# A nanobody against a Verrucomicrobiota toxin-antitoxin repressor

The target is a cytotoxic translational repressor of a toxin-antitoxin stability system from Verrucomicrobiota.

Target sequence: MFQLTFSDQSMKALNGLDQLDQLAMMDAFAHLTAESLKNLDGSRLGTVSQKGQRMYRLRAKDYRIYFEVTGSILFARYILAPHSLKDFLVRSHLPLNEDFLEEEEPSFWNYLESLRKE

Starting nanobody, numbered sequentially: QVQLQESGGGLVQAGGSLRLSCAASGRIDDSFSLAWFRQTPGKEREFVAAIVWLSGTTLYADSVKGRLTISRGNAKNTVSLQMNVLKPDDTAVYYCAAIRFTDTGYDEYWGQGTQVTVSS

Structure prediction before any mutation:
Amino acid sequence: MFQLTFSDQSMKALNGLDQLDQLAMMDAFAHLTAESLKNLDGSRLGTVSQKGQRMYRLRAKDYRIYFEVTGSILFARYILAPHSLKDFLVRSHLPLNEDFLEEEEPSFWNYLESLRKE
Amino acid sequence: QVQLQESGGGLVQAGGSLRLSCAASGRIDDSFSLAWFRQTPGKEREFVAAIVWLSGTTLYADSVKGRLTISRGNAKNTVSLQMNVLKPDDTAVYYCAAIRFTDTGYDEYWGQGTQVTVSS
């Protein structure tokens, strides 16, 4: 069982959701195991990386959570709303299939970093 | 396929306490979260508290933090809501819900509700 922690951005995003969506997030994290992280469920779990930095991506309902794991601690660095991901892809002229983001995409990594201001 | 039965409601004076219980039966497992909602006449159903069954993680509405506590009950497949320092505006029908999130949405099952009335 992982211990869940949040960045300023992810805490603010979480607190801005209605309670059912908050519950969905917590349910999704509760179902993560060390085995699921090792075997990566391609439909729900993926990764993003940039210059040797790497985060996991978890799908929870329409949301995406980007997080890091250190030992038994899960650190949710970013929470991305569904319309925000679609808007980024359209504005950046990228494919709407987010799976390609598992390869290095500097514009997406920069976009995630920009969420810290929100 | 999932049945929920609330109990423990009643009449209590302001400042008092009540303990609500919800027993779940049928095909319930660790994939469900259990929650309490409440509703006053003429208003929409309001979230009160939830517990993720698998992890024990809890979530509370701001209006009830510090006064209400959701926990697993002593009996199998039960959840409790301990209600302390009750106020007249806590008067409502309290509903137990079982919620399972899916890839496309969620399944939800509701109890019949139990009346809580807080007199001044």

All structures and the effects of all sequence changes are inferred by computation, not measured.

## 1. Ser55 and Phe101

The first mutant changes the binder's Ser55 to Tyr and Phe101 to Ile. Ser55, in CDR2, touches target Met1, while Phe101, in CDR3, rests on target Leu23, Ala24 and Asp27. Relative to the starting design, the pair seems to strongly disfavor complex formation. No reliable pose emerges, and either substitution could be responsible.

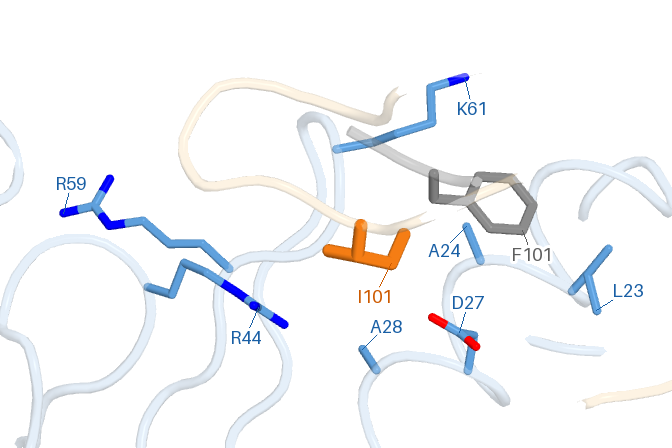
Phe101 to Ile near target Leu23, Ala24 and Asp27, with the old side chain gray, the new one orange and target residues blue. These views use one predicted model apiece and draw its polar contacts as dashes; the discussion ignores those that don't recur across predictions.

## 2. Val52 and Phe101

Val52 to Leu lengthens a CDR2 side chain lying against target Met26 and Asp27, and comes with Phe101 to Arg. Versus the starting design, this mutant is probably a far weaker binder. Its placement is uncertain. Arginine could in principle pair with target Asp27, but may suit the neighboring nonpolar surface poorly.

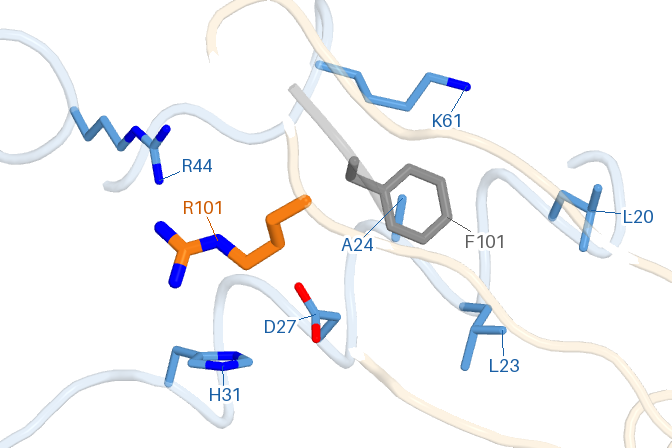
Phe101 to Arg near target Leu23, Ala24 and Asp27.

## 3. Asp30 and Leu59

Asp30 to Gln alters a CDR1 residue that grazes target His31. Leu59 to Gln alters a CDR2 residue seated against target Gln19, Gln22 and Leu23. The pair is predicted to be strongly affinity-reducing, with no dependable pose. A polar amide may be a poor replacement for leucine beside target Leu23.

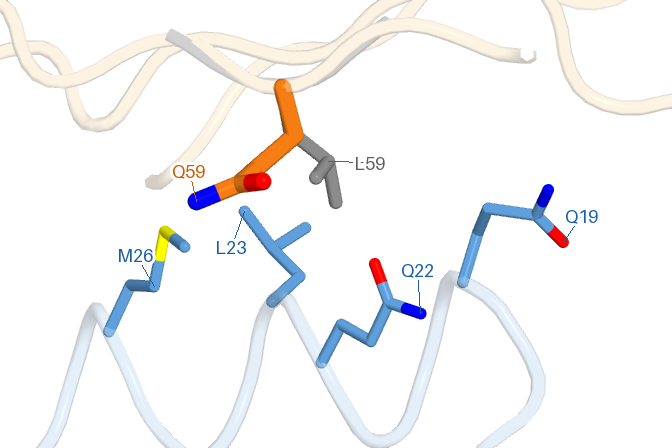
Leu59 to Gln, overlaid on the earlier pose, with target Gln19, Gln22 and Leu23.

## 4. Val52 and Phe101

When Val52 to Arg and Phe101 to Leu are introduced, changing two residues that both touch target Asp27, predicted binding is greatly weakened. The complex is left unresolved. A long, charged side chain may not fit where valine meets target Met26, though the leucine could also contribute.

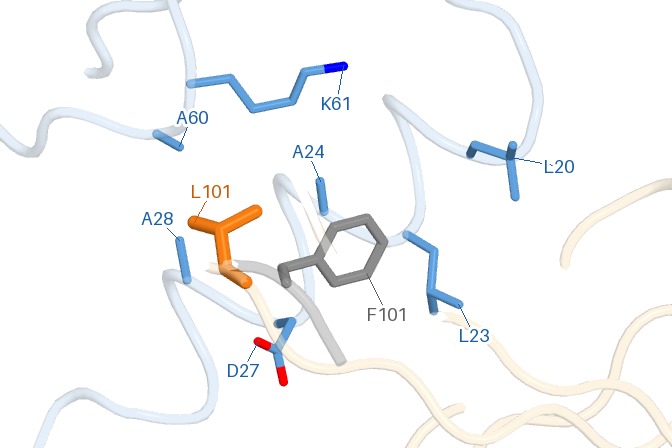
Phe101 to Leu near target Leu23, Ala24 and Asp27.

## 5. Ile99 and Phe101

Ile99 to Val shortens a CDR3 residue that brushes target Leu20 and Leu23, while Phe101 to His puts a more polar ring at the neighboring contact. This mutant is expected to engage the target far less tightly than the starting design. No convincing pose forms, perhaps because both substitutions reduce hydrophobic cover near target Leu23.

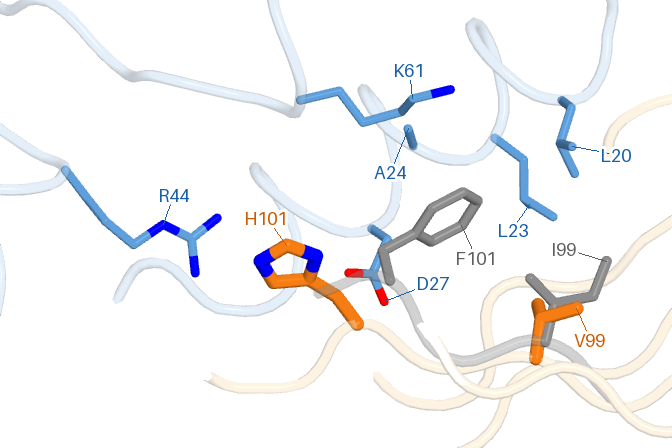
Phe101 to His and Ile99 to Val, overlaid on the earlier pose, with target Leu20, Leu23 and Asp27.

## 6. Leu59 and Tyr106

Leu59 to Phe enlarges the residue beside target Gln22 and Leu23. Tyr106 to Asn removes a CDR3 ring that leans on target Leu20. Together they seem to strongly disfavor complex formation, and the binder finds no settled position. Crowding at position 59 and lost packing at 106 are both plausible.

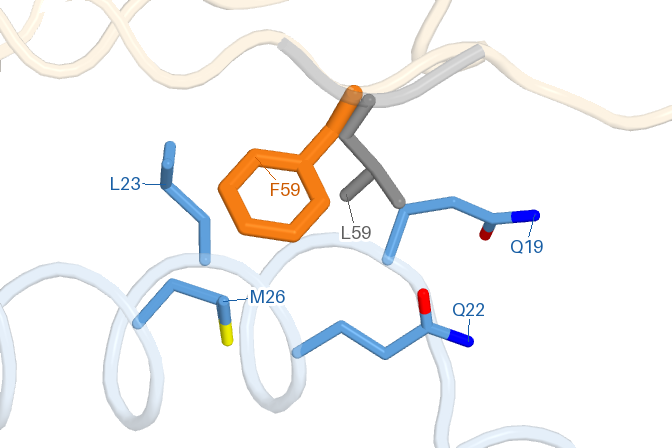
Leu59 to Phe beside target Gln19, Gln22 and Leu23.

## 7. Leu54 and Tyr106

Leu54 to Ser trims a CDR2 side chain covering target Ala30 and His31, and Tyr106 to Lys replaces the ring at target Leu20. This mutant is probably a much weaker binder than the starting design. The pose is doubtful, possibly because packing suffers at both ends of the target's helical patch.

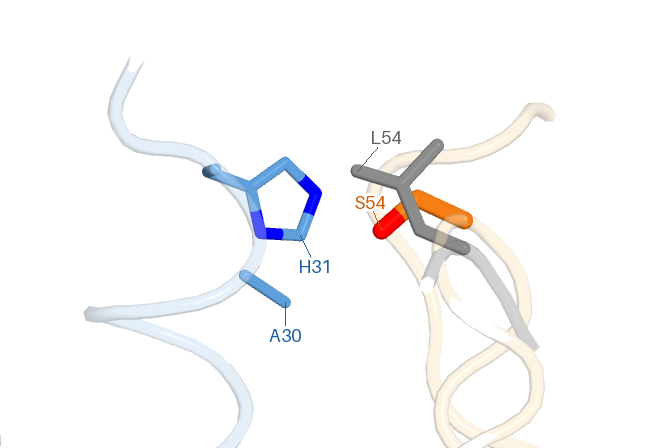
Leu54 to Ser beside target Ala30 and His31.

## 8. Thr57 and Leu59

Thr57 to Tyr changes a CDR2 contact with target Met26, and Leu59 to Ile changes the branching beside target Gln19, Gln22 and Leu23. The pair is predicted to be affinity-enhancing, and this mutant becomes the working design.

Both residues keep their partners, and binder Asp103 gains a salt bridge to target Arg44. Tyrosine may give the methionine a broader surface while isoleucine preserves an aliphatic fit, but their contributions cannot be separated.

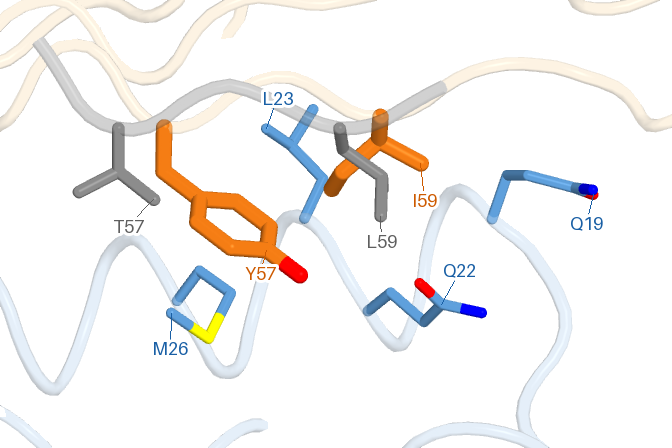
Leu59 to Ile and Thr57 to Tyr with target Gln19, Gln22, Leu23 and Met26.

## 9. Tyr57 and Ile59

Tyr57 to Phe removes the hydroxyl from the ring on target Met26, and Ile59 to Phe adds a ring beside target Leu23. With these in the working design, modelled binding is sharply weakened and the pose becomes unreliable. Phe59, shared with mutant 6, is the likelier cause.

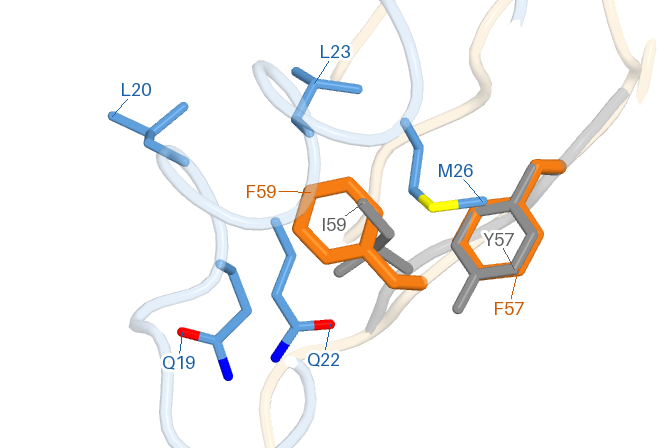
Ile59 to Phe and Tyr57 to Phe, overlaid on the earlier pose, with target Gln22, Leu23 and Met26.

## 10. Ser33 and Trp53

Ser33 to Asn extends a CDR1 residue touching target Leu23. Trp53 to Met changes a CDR2 residue with no persistent target contact. The mutant is expected to engage the target more tightly than the working design, and replaces it.

Asn33 still meets target Leu23 and adds a hydrogen bond to target Asp27, while binder Asp30 gains a backbone hydrogen bond to target His31. Met53 makes no lasting contact. The amide's longer reach to the carboxylate is an attractive explanation, although an indirect effect of Met53 remains possible.

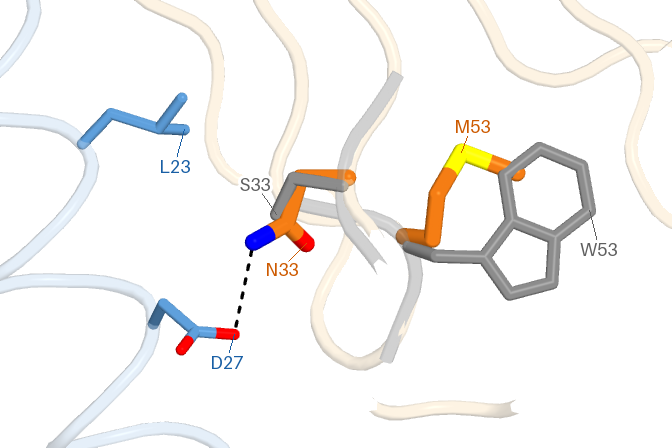
Ser33 to Asn and Trp53 to Met with target Leu23 and Asp27.

## 11. Ala50 and Tyr57

Ala50 to Pro alters a small CDR2 residue against target Leu23, and Tyr57 to Arg replaces the ring on target Met26. Relative to the working design, they seem to strongly disfavor complex formation. No trustworthy pose results. Proline may distort the binder's strand, and arginine may cover methionine less well.

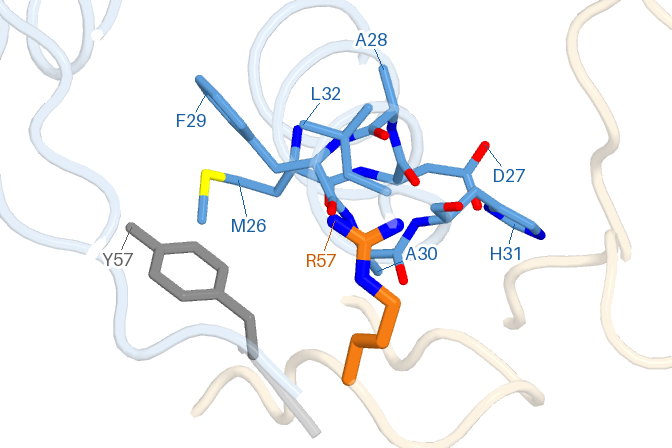
Tyr57 to Arg, overlaid on the earlier pose, near target Met26, Asp27 and Ala30.

## 12. Asp30 and Tyr106

Asp30 to Trp changes the residue hydrogen-bonded to target His31, and Tyr106 to Val shrinks the one on target Leu20. This mutant is probably about as good a binder as the working design, which is retained.

Trp30 only skims the histidine, Val106 has no lasting contact, and binder Ser55 picks up target Met1. Neither lost interaction appears essential at this stage, unless the new contact compensates.

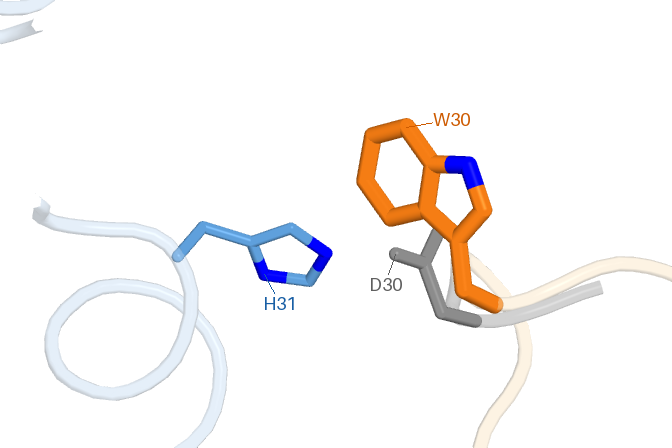
Asp30 to Trp beside target His31.

## 13. Phe32, Ile59 and Phe101

Phe32 to Tyr changes a CDR1 residue without a stable target contact. Ile59 to Leu restores the original residue beside target Gln19, Gln22 and Leu23. Phe101 to Ala removes the ring from target Leu23, Ala24 and Asp27. The combination is predicted to be affinity-enhancing and becomes the working design.

Tyr32 still makes no regular contact, and Leu59 keeps target Gln22 and Leu23. Ala101 now meets target Lys61, binder Asp103 forms a backbone-to-backbone hydrogen bond with target Asp62, and binder Phe37 and Ile99 close on target Leu20. A small residue at 101 may let CDR3 settle differently, in a way the larger replacements could not, though no mutant tests it alone.

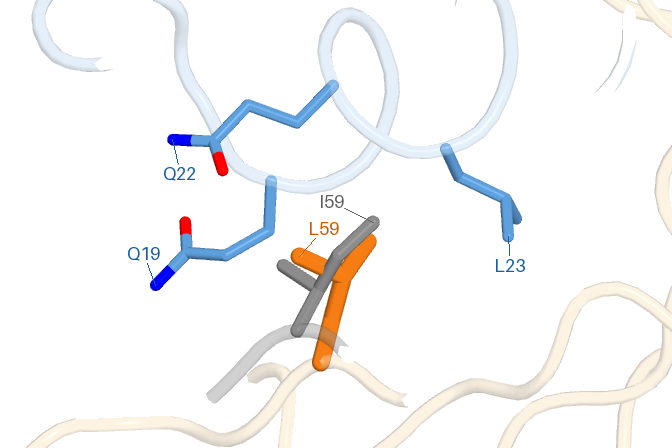
Ile59 to Leu with target Gln19, Gln22 and Leu23.

## 14. Ile51, Leu59 and Thr104

Ile51 to Asn in CDR2 and Thr104 to Ile in CDR3 alter marginal contacts, the first with target Leu23 and the second with target Lys61 and Asp62. Leu59 to Phe, beside target Gln22 and Leu23, accompanies them. Predicted binding is greatly weakened relative to the working design, with no credible pose. Phe59 has now accompanied large losses in three settings, suggesting that a ring fits poorly here.

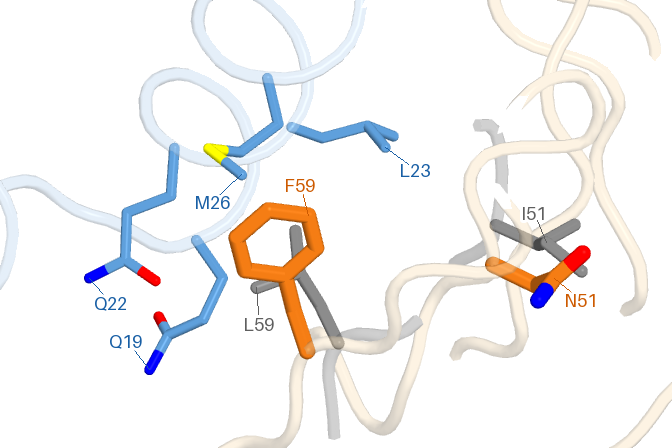
Leu59 to Phe and Ile51 to Asn near target Gln22, Leu23 and Met26.

## 15. Ile51, Val52 and Leu54

Three CDR2 substitutions stay hydrophobic: Ile51 to Leu at the fringe of target Leu23, Val52 to Ile on target Met26 and Asp27, and Leu54 to Phe on target Ala30 and His31. The mutant is expected to engage the target far less tightly than the working design.

Leu51 loses touch, Ile52 additionally reaches target Leu23, and Phe54 keeps the same partners. However, binder Asn33 no longer packs against target Leu23 or Asp27, and binder Asp30 loses its hydrogen bond. Added bulk in CDR2 may push CDR1 aside.

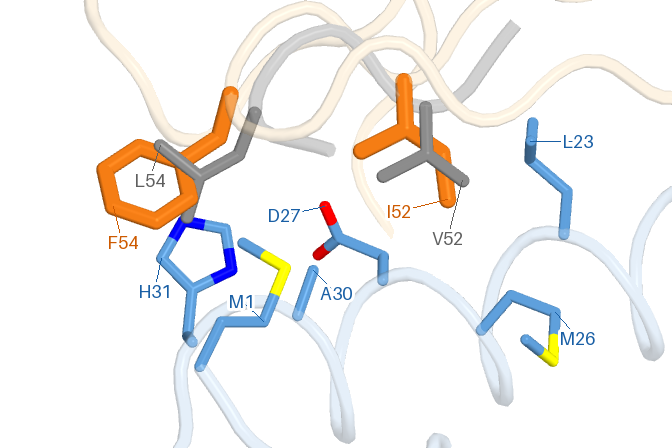
Val52 to Ile and Leu54 to Phe with target Leu23, Met26, Asp27, Ala30 and His31.

## 16. Leu59, Ala101 and Asp103

Leu59 to His changes the contact with target Gln22 and Leu23. Ala101 to Glu puts an acid by target Lys61, and Asp103 to Trp enlarges the residue whose backbone pairs with target Asp62. Relative to the working design, the set seems to strongly disfavor complex formation. The pose is indeterminate. Any attraction to the lysine may be outweighed by crowding in CDR3 or by the polar ring at 59.

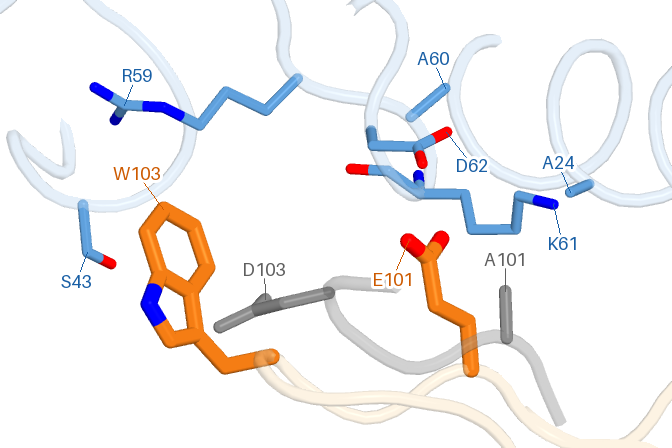
Asp103 to Trp and Ala101 to Glu, overlaid on the earlier pose, near target Lys61 and Asp62.

## 17. Gly105 and Tyr106

Gly105 to Asn alters a CDR3 residue grazing target Lys61, and comes with Tyr106 to Trp. By now the tyrosine lies against target Leu20 and Lys61, and hydrogen-bonds to target Asp21 and the backbone of Leu20 and Asp21. Versus the working design, this mutant is probably the weaker binder.

Trp106 keeps the packing but not the hydrogen bonds, Asn105 has no steady partner, and binder Ile99 leaves target Leu20. The hydroxyl seems to matter in this arrangement of CDR3, although losing glycine's flexibility may also cost something.

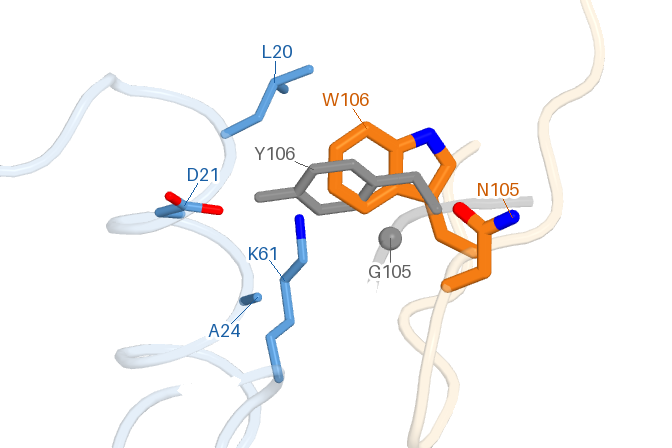
Tyr106 to Trp and Gly105 to Asn with target Leu20, Asp21 and Lys61.

## 18. Asn33 and Ala101

Asn33 to Ala removes the amide bonded to target Asp27, and Ala101 to Phe restores the original ring at a position now touching target Lys61. The pair is predicted to be strongly affinity-reducing.

Ala33 touches only target Leu23, and Phe101 returns to target Leu23, Ala24 and Asp27. Binder Phe37 and Ile99 release target Leu20, and binder Asp30 loses its hydrogen bond. This reversal supports the inferred value of both Asn33 and Ala101, without distinguishing them.

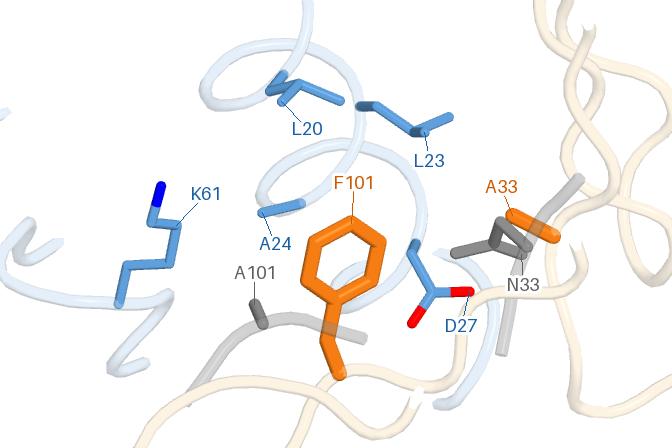
Ala101 to Phe and Asn33 to Ala with target Leu23, Ala24, Asp27 and Lys61.

## 19. Asn33 and Leu54

Asn33 to Leu makes a partner of target Asp27 nonpolar, while Leu54 to Arg puts a charge by target Ala30 and His31. When both enter the working design, modelled binding is severely weakened.

The binder shifts. Leu33 touches target Met26 and Asp27 without a hydrogen bond, Arg54 has no stable contact, and binder Ala50 and Val52 lose target Leu23 and Met26, respectively. New contacts elsewhere do not make up the loss, suggesting that the original pair helps hold the binder in register.

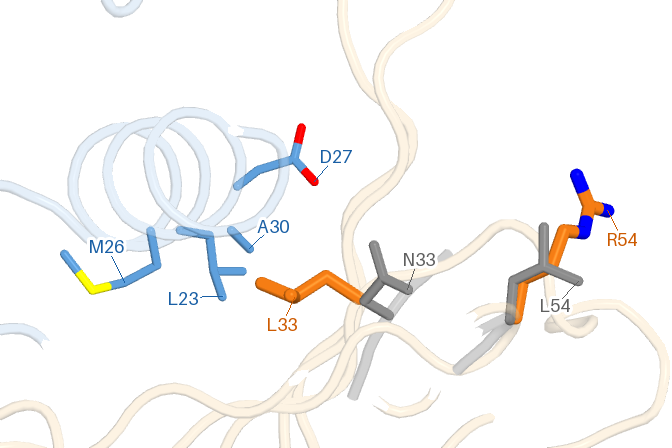
Asn33 to Leu and Leu54 to Arg, with the old binder overlaid on the new pose, near target Met26, Asp27 and Ala30.

## What the predictions favor

Mutant 13 is the best design overall, with a confidently modelled interface and far stronger predicted binding than the start. It differs from the start by Tyr32, Asn33, Met53, Tyr57 and Ala101.

Final sequence: QVQLQESGGGLVQAGGSLRLSCAASGRIDDSYNLAWFRQTPGKEREFVAAIVMLSGYTLYADSVKGRLTISRGNAKNTVSLQMNVLKPDDTAVYYCAAIRATDTGYDEYWGQGTQVTVSS

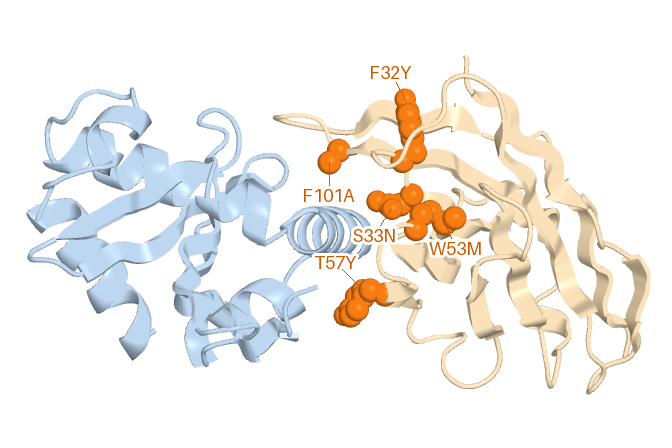
The final complex, with the target pale blue, the binder pale orange and side chains that differ from the start as orange spheres.

The predictions favor close hydrophobic cover of the target's helical face. Binder Phe37, Phe47 and Ile99 gather around target Leu20. Binder Ala50 and an aliphatic Leu or Ile at 59 meet target Leu23. Binder Val52 and Tyr57 cover target Met26, and binder Leu54 covers target Ala30 and His31.

Polar groups appear to fix the register: the binder's Asn33 amide at target Asp27, and its Tyr106 hydroxyl at target Asp21. A small residue at binder position 101 goes with CDR3 lying along target Lys61 and Asp62. Binder Tyr32 and Met53 have no evident role in contact.

Because substitutions always come in groups, the cautions are inferences too. The predictions disfavor rings or polar groups at binder position 59, extra bulk at 52 and 54, arginine at the hydrophobic CDR2 contacts, proline at 50, nonpolar residues at 33, and a large side chain at 101 once CDR3 has settled against the target's loop.